# Fitting a minibinder to an archaeal ribonuclease P protein

How can a small helical protein grip a surface where oily side chains sit among charges and exposed backbone? It must cover the hydrophobic parts while supplying partners for the polar groups it shields from water. That is the problem posed by our target, ribonuclease P protein component 1 from Archaea.

Target sequence: MEFNKKRLAISELIGLDVKIIESENRLNMGIKGKIIDETKNMFIIKTKETRKKIIKDQCVFEFKFNGKNIQINGKSLSVRPEERIKQR

Starting binder, 94 residues: DPLEFFRDAFLVLAERARRIPASREERRQARQVALLFFILLGQEGPSPEELRELEEAIEELRRRTDNEDARRYYREMARDAREFRRELERRLRQ

All structures and binding effects here are computed rather than measured.

At the start, the binder's second helix supplies most of the interface. Its Val33, Leu36, Ile39 and Leu40 cover a hydrophobic patch that includes target Phe65, Ile70 and Ile72. Binder Arg31 forms a salt bridge with target Glu12, while binder Arg28, Gln32 and Gln43 hydrogen-bond to the target's backbone. This design is our first running best.

## 1. D1E and E53W

Problem: Is the variant carrying D1E and E53W predicted to gain or lose affinity?

Solution: It is predicted to lose affinity. Binder Asp1, at the chain's tip, has no lasting contact, and Glu53 in helix 3 only grazes target Lys68. Tryptophan replaces a complementary charge with bulk, but the variant cannot be placed reliably, so the cause is uncertain. We keep the starting design.

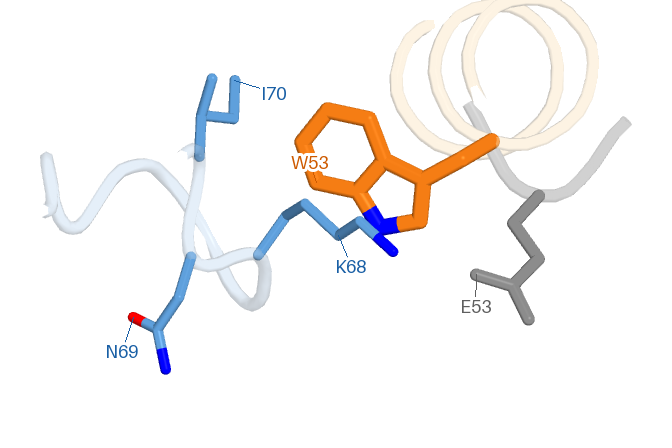
E53W is overlaid on the earlier pose, with the old side chain gray, the new one orange, and target Lys68, Asn69 and Ile70 blue. In every panel, a dashed line is a polar contact in that particular model; only those that persist from model to model count as bonds in the text.

## 2. L11R

Problem: Would L11R be a gain or a loss for modelled binding?

Solution: A large predicted gain. In helix 1, binder Leu11 hardly reaches target Ile85, whereas arginine rests against it and hydrogen-bonds to its backbone. Arginine plausibly suits this spot because it combines a long hydrocarbon stem with a hydrogen-donating tip. Binder Glu15 also settles against target Ile85, and binder Arg28 gains packing and a backbone hydrogen bond with target Leu8. L11R is carried forward.

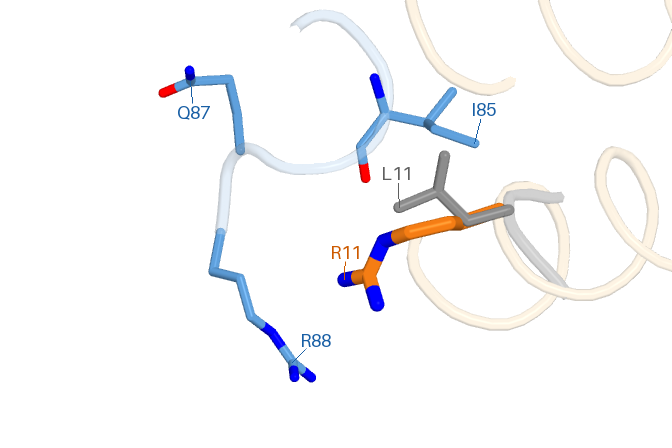
L11R is shown by target Ile85, Gln87 and Arg88, with the old binder overlaid on the new pose.

## 3. E50N and E53R

Problem: Do E50N and E53R leave computed binding unchanged?

Solution: No, predicted binding falls sharply. In helix 3, binder Glu50 skims target Gln71, and binder Glu53 skims target Lys68 and Asn69. The variant has no dependable bound structure, and such faint contacts do not explain the loss. We discard the pair.

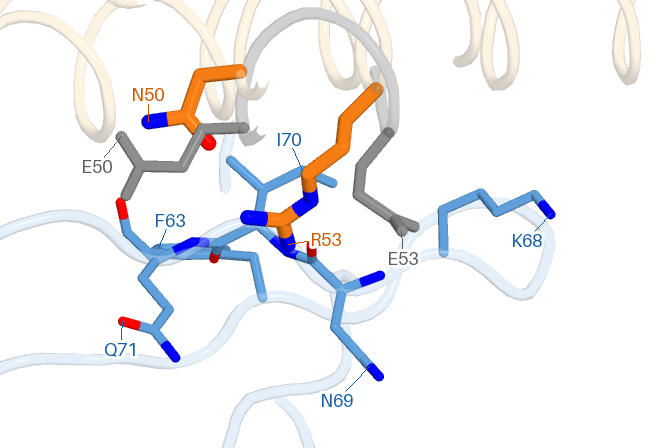
E50N and E53R are overlaid on the earlier pose near target Lys68, Asn69, Ile70 and Gln71.

## 4. R11W and L54V

Problem: Do R11W and L54V compromise modelled binding relative to the running best?

Solution: Yes, severely, according to the prediction. Tryptophan replaces the arginine that holds target Ile85, while valine shortens a helix 3 side chain resting on target Ile70. Either could hurt, but no trustworthy complex emerges to show how. Both edits are dropped.

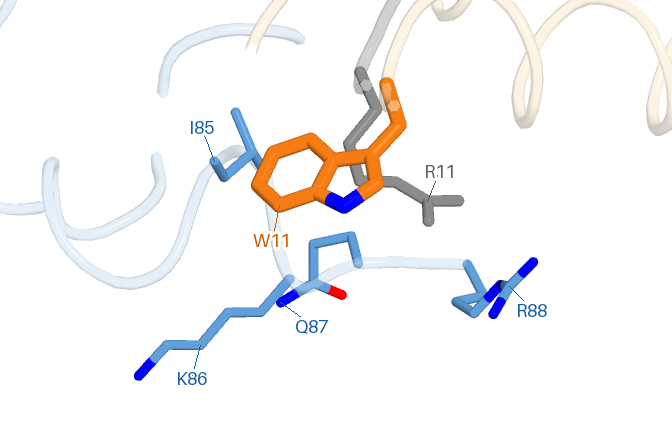
R11W is overlaid on the earlier pose beside target Ile85, Lys86, Gln87 and Arg88.

## 5. E53R and A81G

Problem: Can you tell me whether the variant with E53R and A81G is expected to bind more tightly or more loosely than the running best?

Solution: More tightly, as modelled. Binder Arg53 gives up glutamate's light touch on target Lys68 and Asn69, and position 81 in helix 4 has no stable contact before or after. Elsewhere, binder Leu35 gains packing on target Ile85 as binder Glu15 loses it, and helix 3 loses a salt bridge to target Lys68 and packing on target Asn66. These shifts offer no clear explanation, so both edits go forward with the credit undivided.

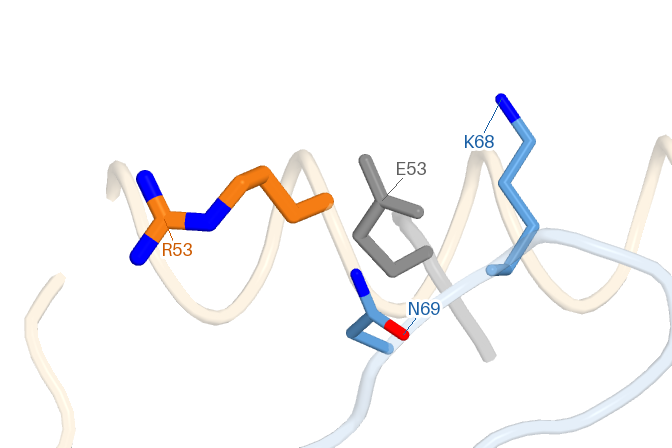
E53R is shown with target Lys68 and Asn69.

## 6. R11D and L40F

Problem: Does the variant with R11D and L40F retain, exceed or fall short of the running best's computed binding?

Solution: It is predicted to fall far short. Aspartate's short side chain cannot donate arginine's hydrogen bond to target Ile85. In helix 2, phenylalanine adds bulk where binder Leu40 brushes target Ile70, Gln71 and Ile72. Both remain only suspects, since the variant's placement is unresolved, and neither is kept.

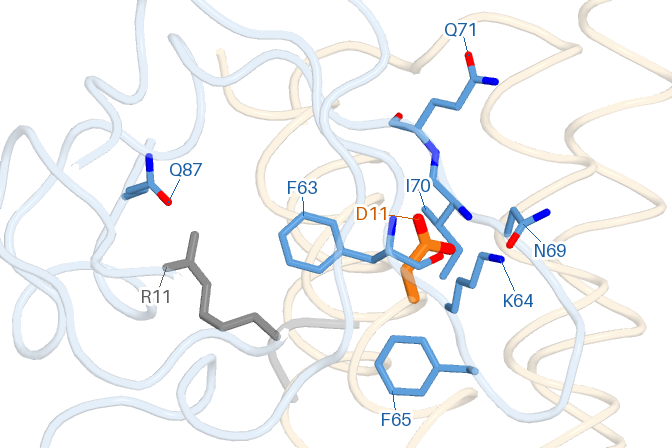
R11D is overlaid on the earlier pose, with target residues including Phe65, Ile70 and Gln87.

## 7. E15L and Q29F

Problem: Are E15L and Q29F likely to raise or lower predicted affinity?

Solution: They are predicted to lower it greatly. Binder Glu15 in helix 1 and Gln29 in helix 2 only just reach target Ile85 and Asn66, respectively. Such marginal positions may prefer polar side chains, though there is no credible bound arrangement to check this against. The running best stands.

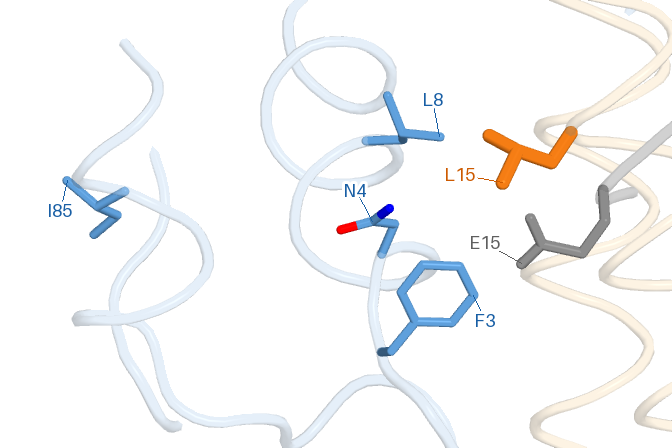
E15L is shown with target Phe3, Asn4, Leu8 and Ile85.

## 8. E50N

Problem: Would E50N alone be a predicted gain or loss?

Solution: A large computed loss. Binder Glu50 has no persistent target contact in the running best, yet with a shorter, neutral asparagine there the binder finds no convincing position. The contacts do not explain this, and the variant is set aside.

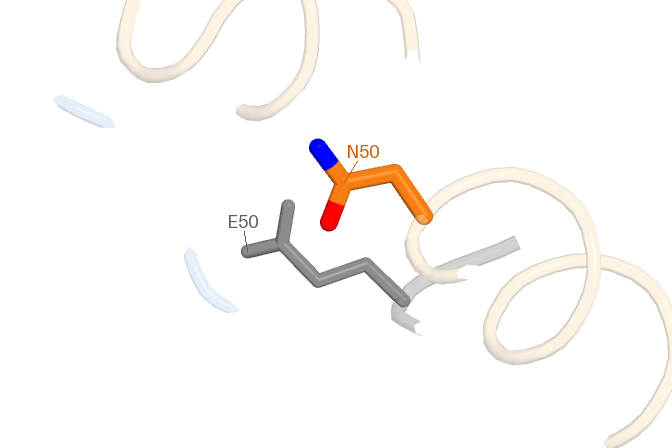
E50N is overlaid on the earlier pose, with no target residue close enough to draw.

## 9. P46V and E83R

Problem: Do P46V and E83R leave modelled binding unchanged?

Solution: Yes, predicted binding is about the same. Binder position 46 lies in a loop and position 83 in helix 4, and neither engages the target before or after. That may be why even a charge reversal is tolerated. We adopt neither edit.

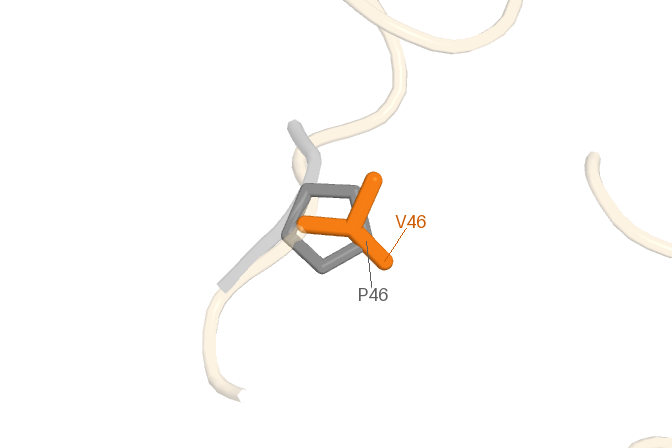
P46V is shown with no target residue within drawing range.

## 10. E50N and E83R

Problem: Does pairing E50N with E83R compromise predicted binding?

Solution: Yes, the expected loss is large. Neither binder glutamate holds the target steadily, and the variant's docking is uncertain. The result resembles E50N alone, so E83R appears to offer no rescue. We leave the running best as it is.

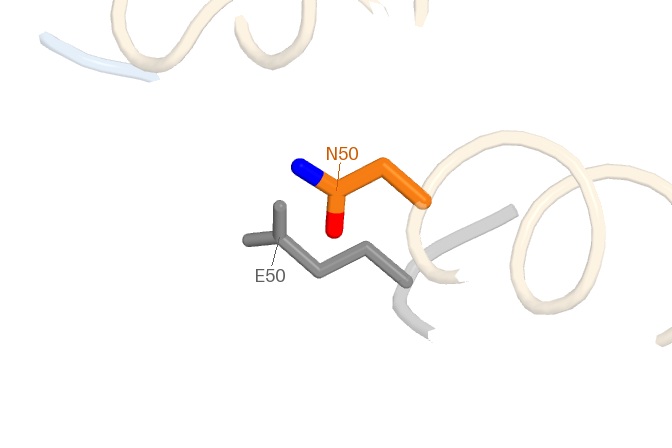
E50N appears on the earlier pose, with no target residue near enough to include.

## 11. L35Y and F38L

Problem: Would you say that L35Y and F38L make modelled binding tighter or looser?

Solution: Much looser, the prediction says. In helix 2, binder Leu35 fits against target Glu12, Arg84 and Ile85. Tyrosine trades target Ile85 for Leu13 and adds a hydrogen bond to target Arg84. Binder Leu38 leans on target Ile85, which phenylalanine only grazes.

Despite these and other new contacts, binder Arg11 loses both its packing and its hydrogen bond with target Ile85. Local gains may be costing a more valuable interaction, and the pair is rejected.

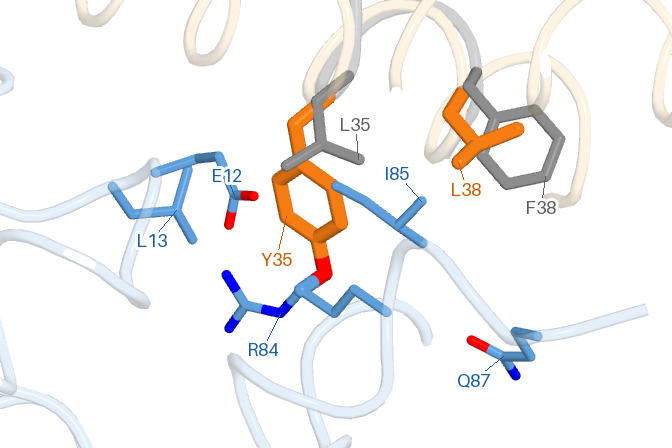
L35Y and F38L are shown with target Glu12, Leu13, Arg84, Ile85 and Gln87.

## 12. E15V and L35T

Problem: Is the variant with E15V and L35T expected to match, exceed or fall short of the running best?

Solution: Its modelled binding falls far short. Binder Val15, like glutamate, merely brushes target Ile85, but binder Thr35 gives up leucine's close fit against target Glu12, Arg84 and Ile85. The binder shifts, its Arg11 losing the backbone hydrogen bond to target Ile85, and its Arg28 those to target Leu8 and Ser11. Threonine may be too small and polar here, although its effect is not isolated. Neither edit stays.

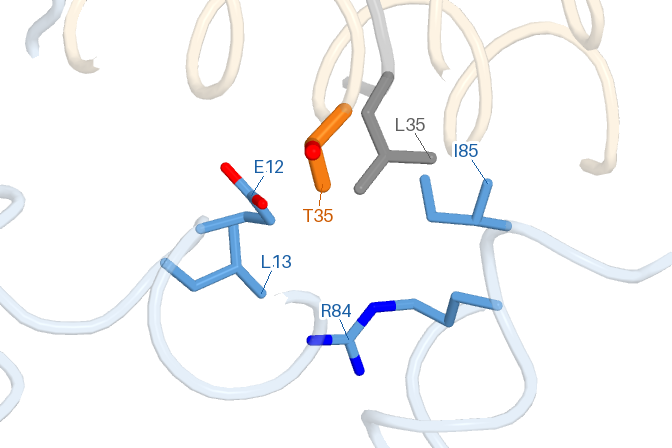
L35T is shown with target Glu12, Leu13, Arg84 and Ile85.

## 13. Q32D and I39L

Problem: Is a variant with Q32D and I39L predicted to gain or lose affinity?

Solution: It is expected to lose a great deal. In helix 2, binder Gln32 hydrogen-bonds to the backbone of target Glu12 and lies against that residue and target Leu16. Aspartate, shorter and lacking a side-chain donor, keeps only the Leu16 contact. Binder Leu39 retains target Leu77 but exchanges target Ser76 and Arg84 for Ile72.

Binder Asp8 gains a salt bridge to target Arg88, but binder Arg11 now sits near that same positive charge, and both it and binder Arg28 lose backbone hydrogen bonds. The weakened network may explain the result. We keep neither edit.

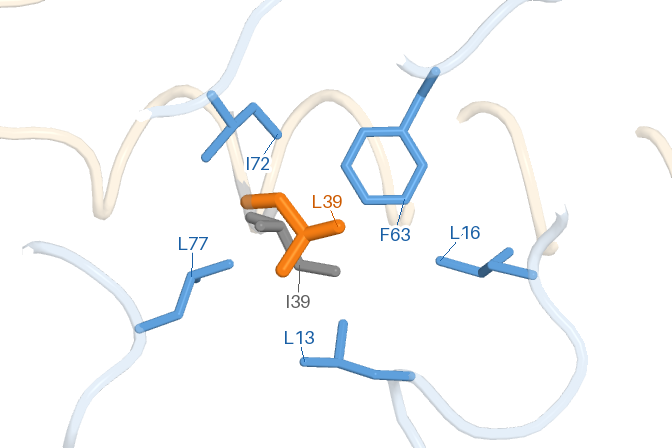
I39L is shown by target Leu13, Leu16, Phe63, Ile72 and Leu77, with the old binder overlaid on the new pose.

## 14. P46V

Problem: Does P46V by itself leave computed binding unchanged?

Solution: Yes, essentially unchanged in the prediction. Neither proline nor valine at this loop position holds the target, and new packing between binder Phe38 and target Gln87 brings no evident benefit. Proline's rigidity seems dispensable here, but the running best retains it.

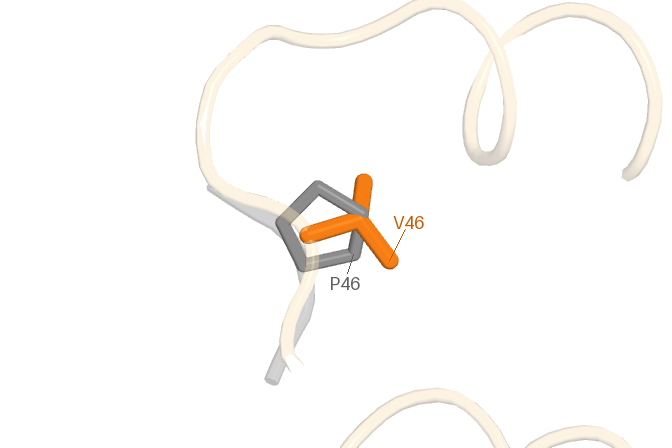
P46V is shown without target residues, as none lies close enough.

## 15. R11Q and Q43H

Problem: Do R11Q and Q43H compromise predicted binding?

Solution: Yes, computed binding suffers badly. Binder Gln43, in the loop after helix 2, nestles against target Ile72 and Ser76 and hydrogen-bonds to that serine and the backbone of target Asn73. Histidine's ring may not reproduce this geometry, while glutamine at binder position 11 may lack the reach for target Ile85. The new contacts cannot be assigned reliably, and both edits are dropped.

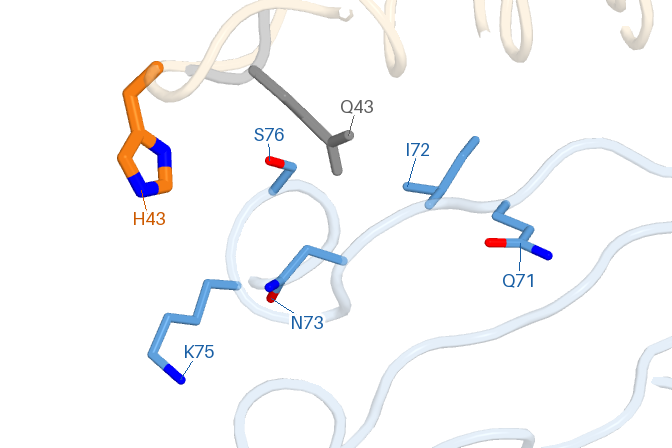
Q43H is overlaid on the earlier pose near target Ile72, Asn73 and Ser76.

## 16. R11D and Q43E

Problem: Could you tell me whether R11D with Q43E tightens or loosens modelled binding?

Solution: The pair is expected to loosen it greatly. Binder Arg11 and Gln43 hydrogen-bond to the backbone at target Ile85 and Asn73, and both become carboxylates, which normally cannot donate hydrogen bonds. Losing donors is a plausible cause, but without a well-defined complex or separate edits we cannot apportion blame. The running best is unchanged.

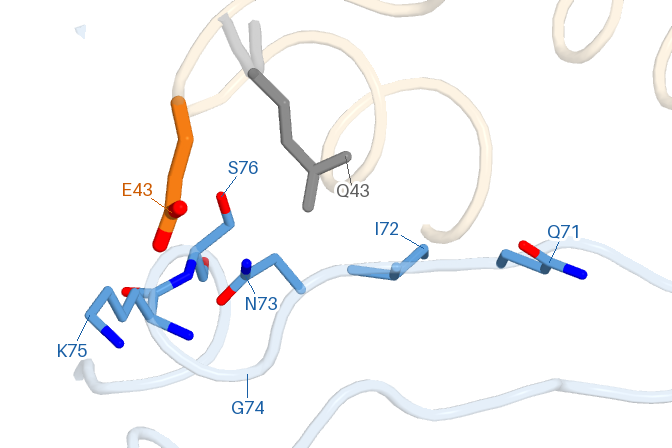
Q43E is overlaid on the earlier pose near target Ile72, Asn73, Lys75 and Ser76.

## 17. I20L and E50N

Problem: Does the variant with I20L and E50N retain, exceed or fall short of the running best's computed binding?

Solution: It is predicted to exceed it. Where glutamate has no lasting contact, binder Asn50 lies against target Ile70 and Gln71 and hydrogen-bonds to the latter's backbone, a role well suited to an amide. Binder Phe38, Ile39 and Leu40 gain packing on target Ile85, Ile72 and Ile70, respectively, while binder Leu35 and Leu36 lose some.

Recall that E50N alone fares very poorly on this same background. Adding I20L reverses the outcome, yet this binder loop position has no steady target contact with either side chain. An indirect effect on the binder's shape is possible, but I20L is never tried alone. Both edits are kept.

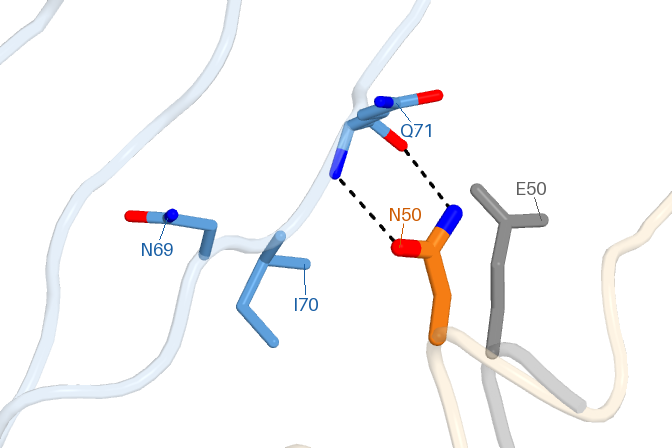
E50N is shown by target Asn69, Ile70 and Gln71, with the old binder overlaid on the new pose.

## What this target wants

The overall best design carries L11R, I20L, E50N, E53R and A81G. Its interface is modelled with confidence, and its predicted binding is far better than the start's.

Final sequence: DPLEFFRDAFRVLAERARRLPASREERRQARQVALLFFILLGQEGPSPENLRRLEEAIEELRRRTDNEDARRYYREMARDGREFRRELERRLRQ

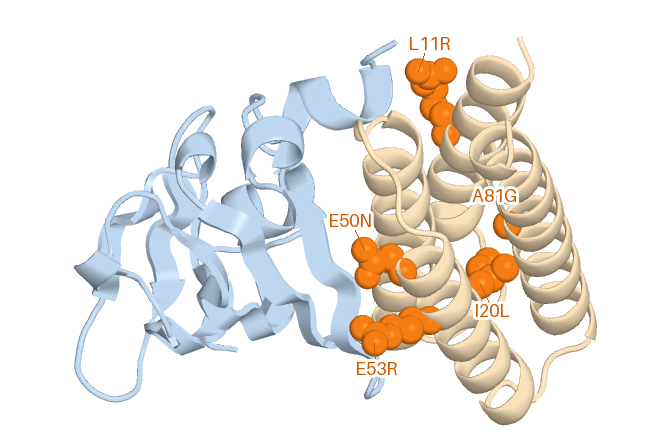
The final complex shows the target in pale blue and the binder in pale orange, with side chains that differ from the start as orange spheres.

The predictions favor a hydrophobic center surrounded by hydrogen bonds to the target's backbone. Binder Val33, Leu36 and Ala57 cover target Phe65, binder Leu40 and Leu54 meet target Ile70, and binder Ile39 reaches target Ile72 and Leu77. Binder Leu35 and Phe38 extend the packing to target Arg84 and Ile85.

Around that center, the clearest preference is for arginine at binder position 11, which in the final design bonds to the backbone of target Ile85 and Gln87. Binder Arg28, Gln32, Gln43, Asn50 and Arg53 also reach backbone with arginine or amide side chains, although Asn50 is favored only alongside Leu20. Binder Asp8, Arg31 and Glu56 supply opposite charges for target Arg88, Glu12 and Lys68.

The predictions disfavor variants that replace binder Arg11, put acids at positions 32 or 43, exchange Leu35 for tyrosine or threonine, or make positions 15 and 29 hydrophobic. Each warning comes from paired edits, so individual blame remains uncertain. On the whole, the favored binder keeps its donors within reach of the target's backbone and adds packing without displacing them.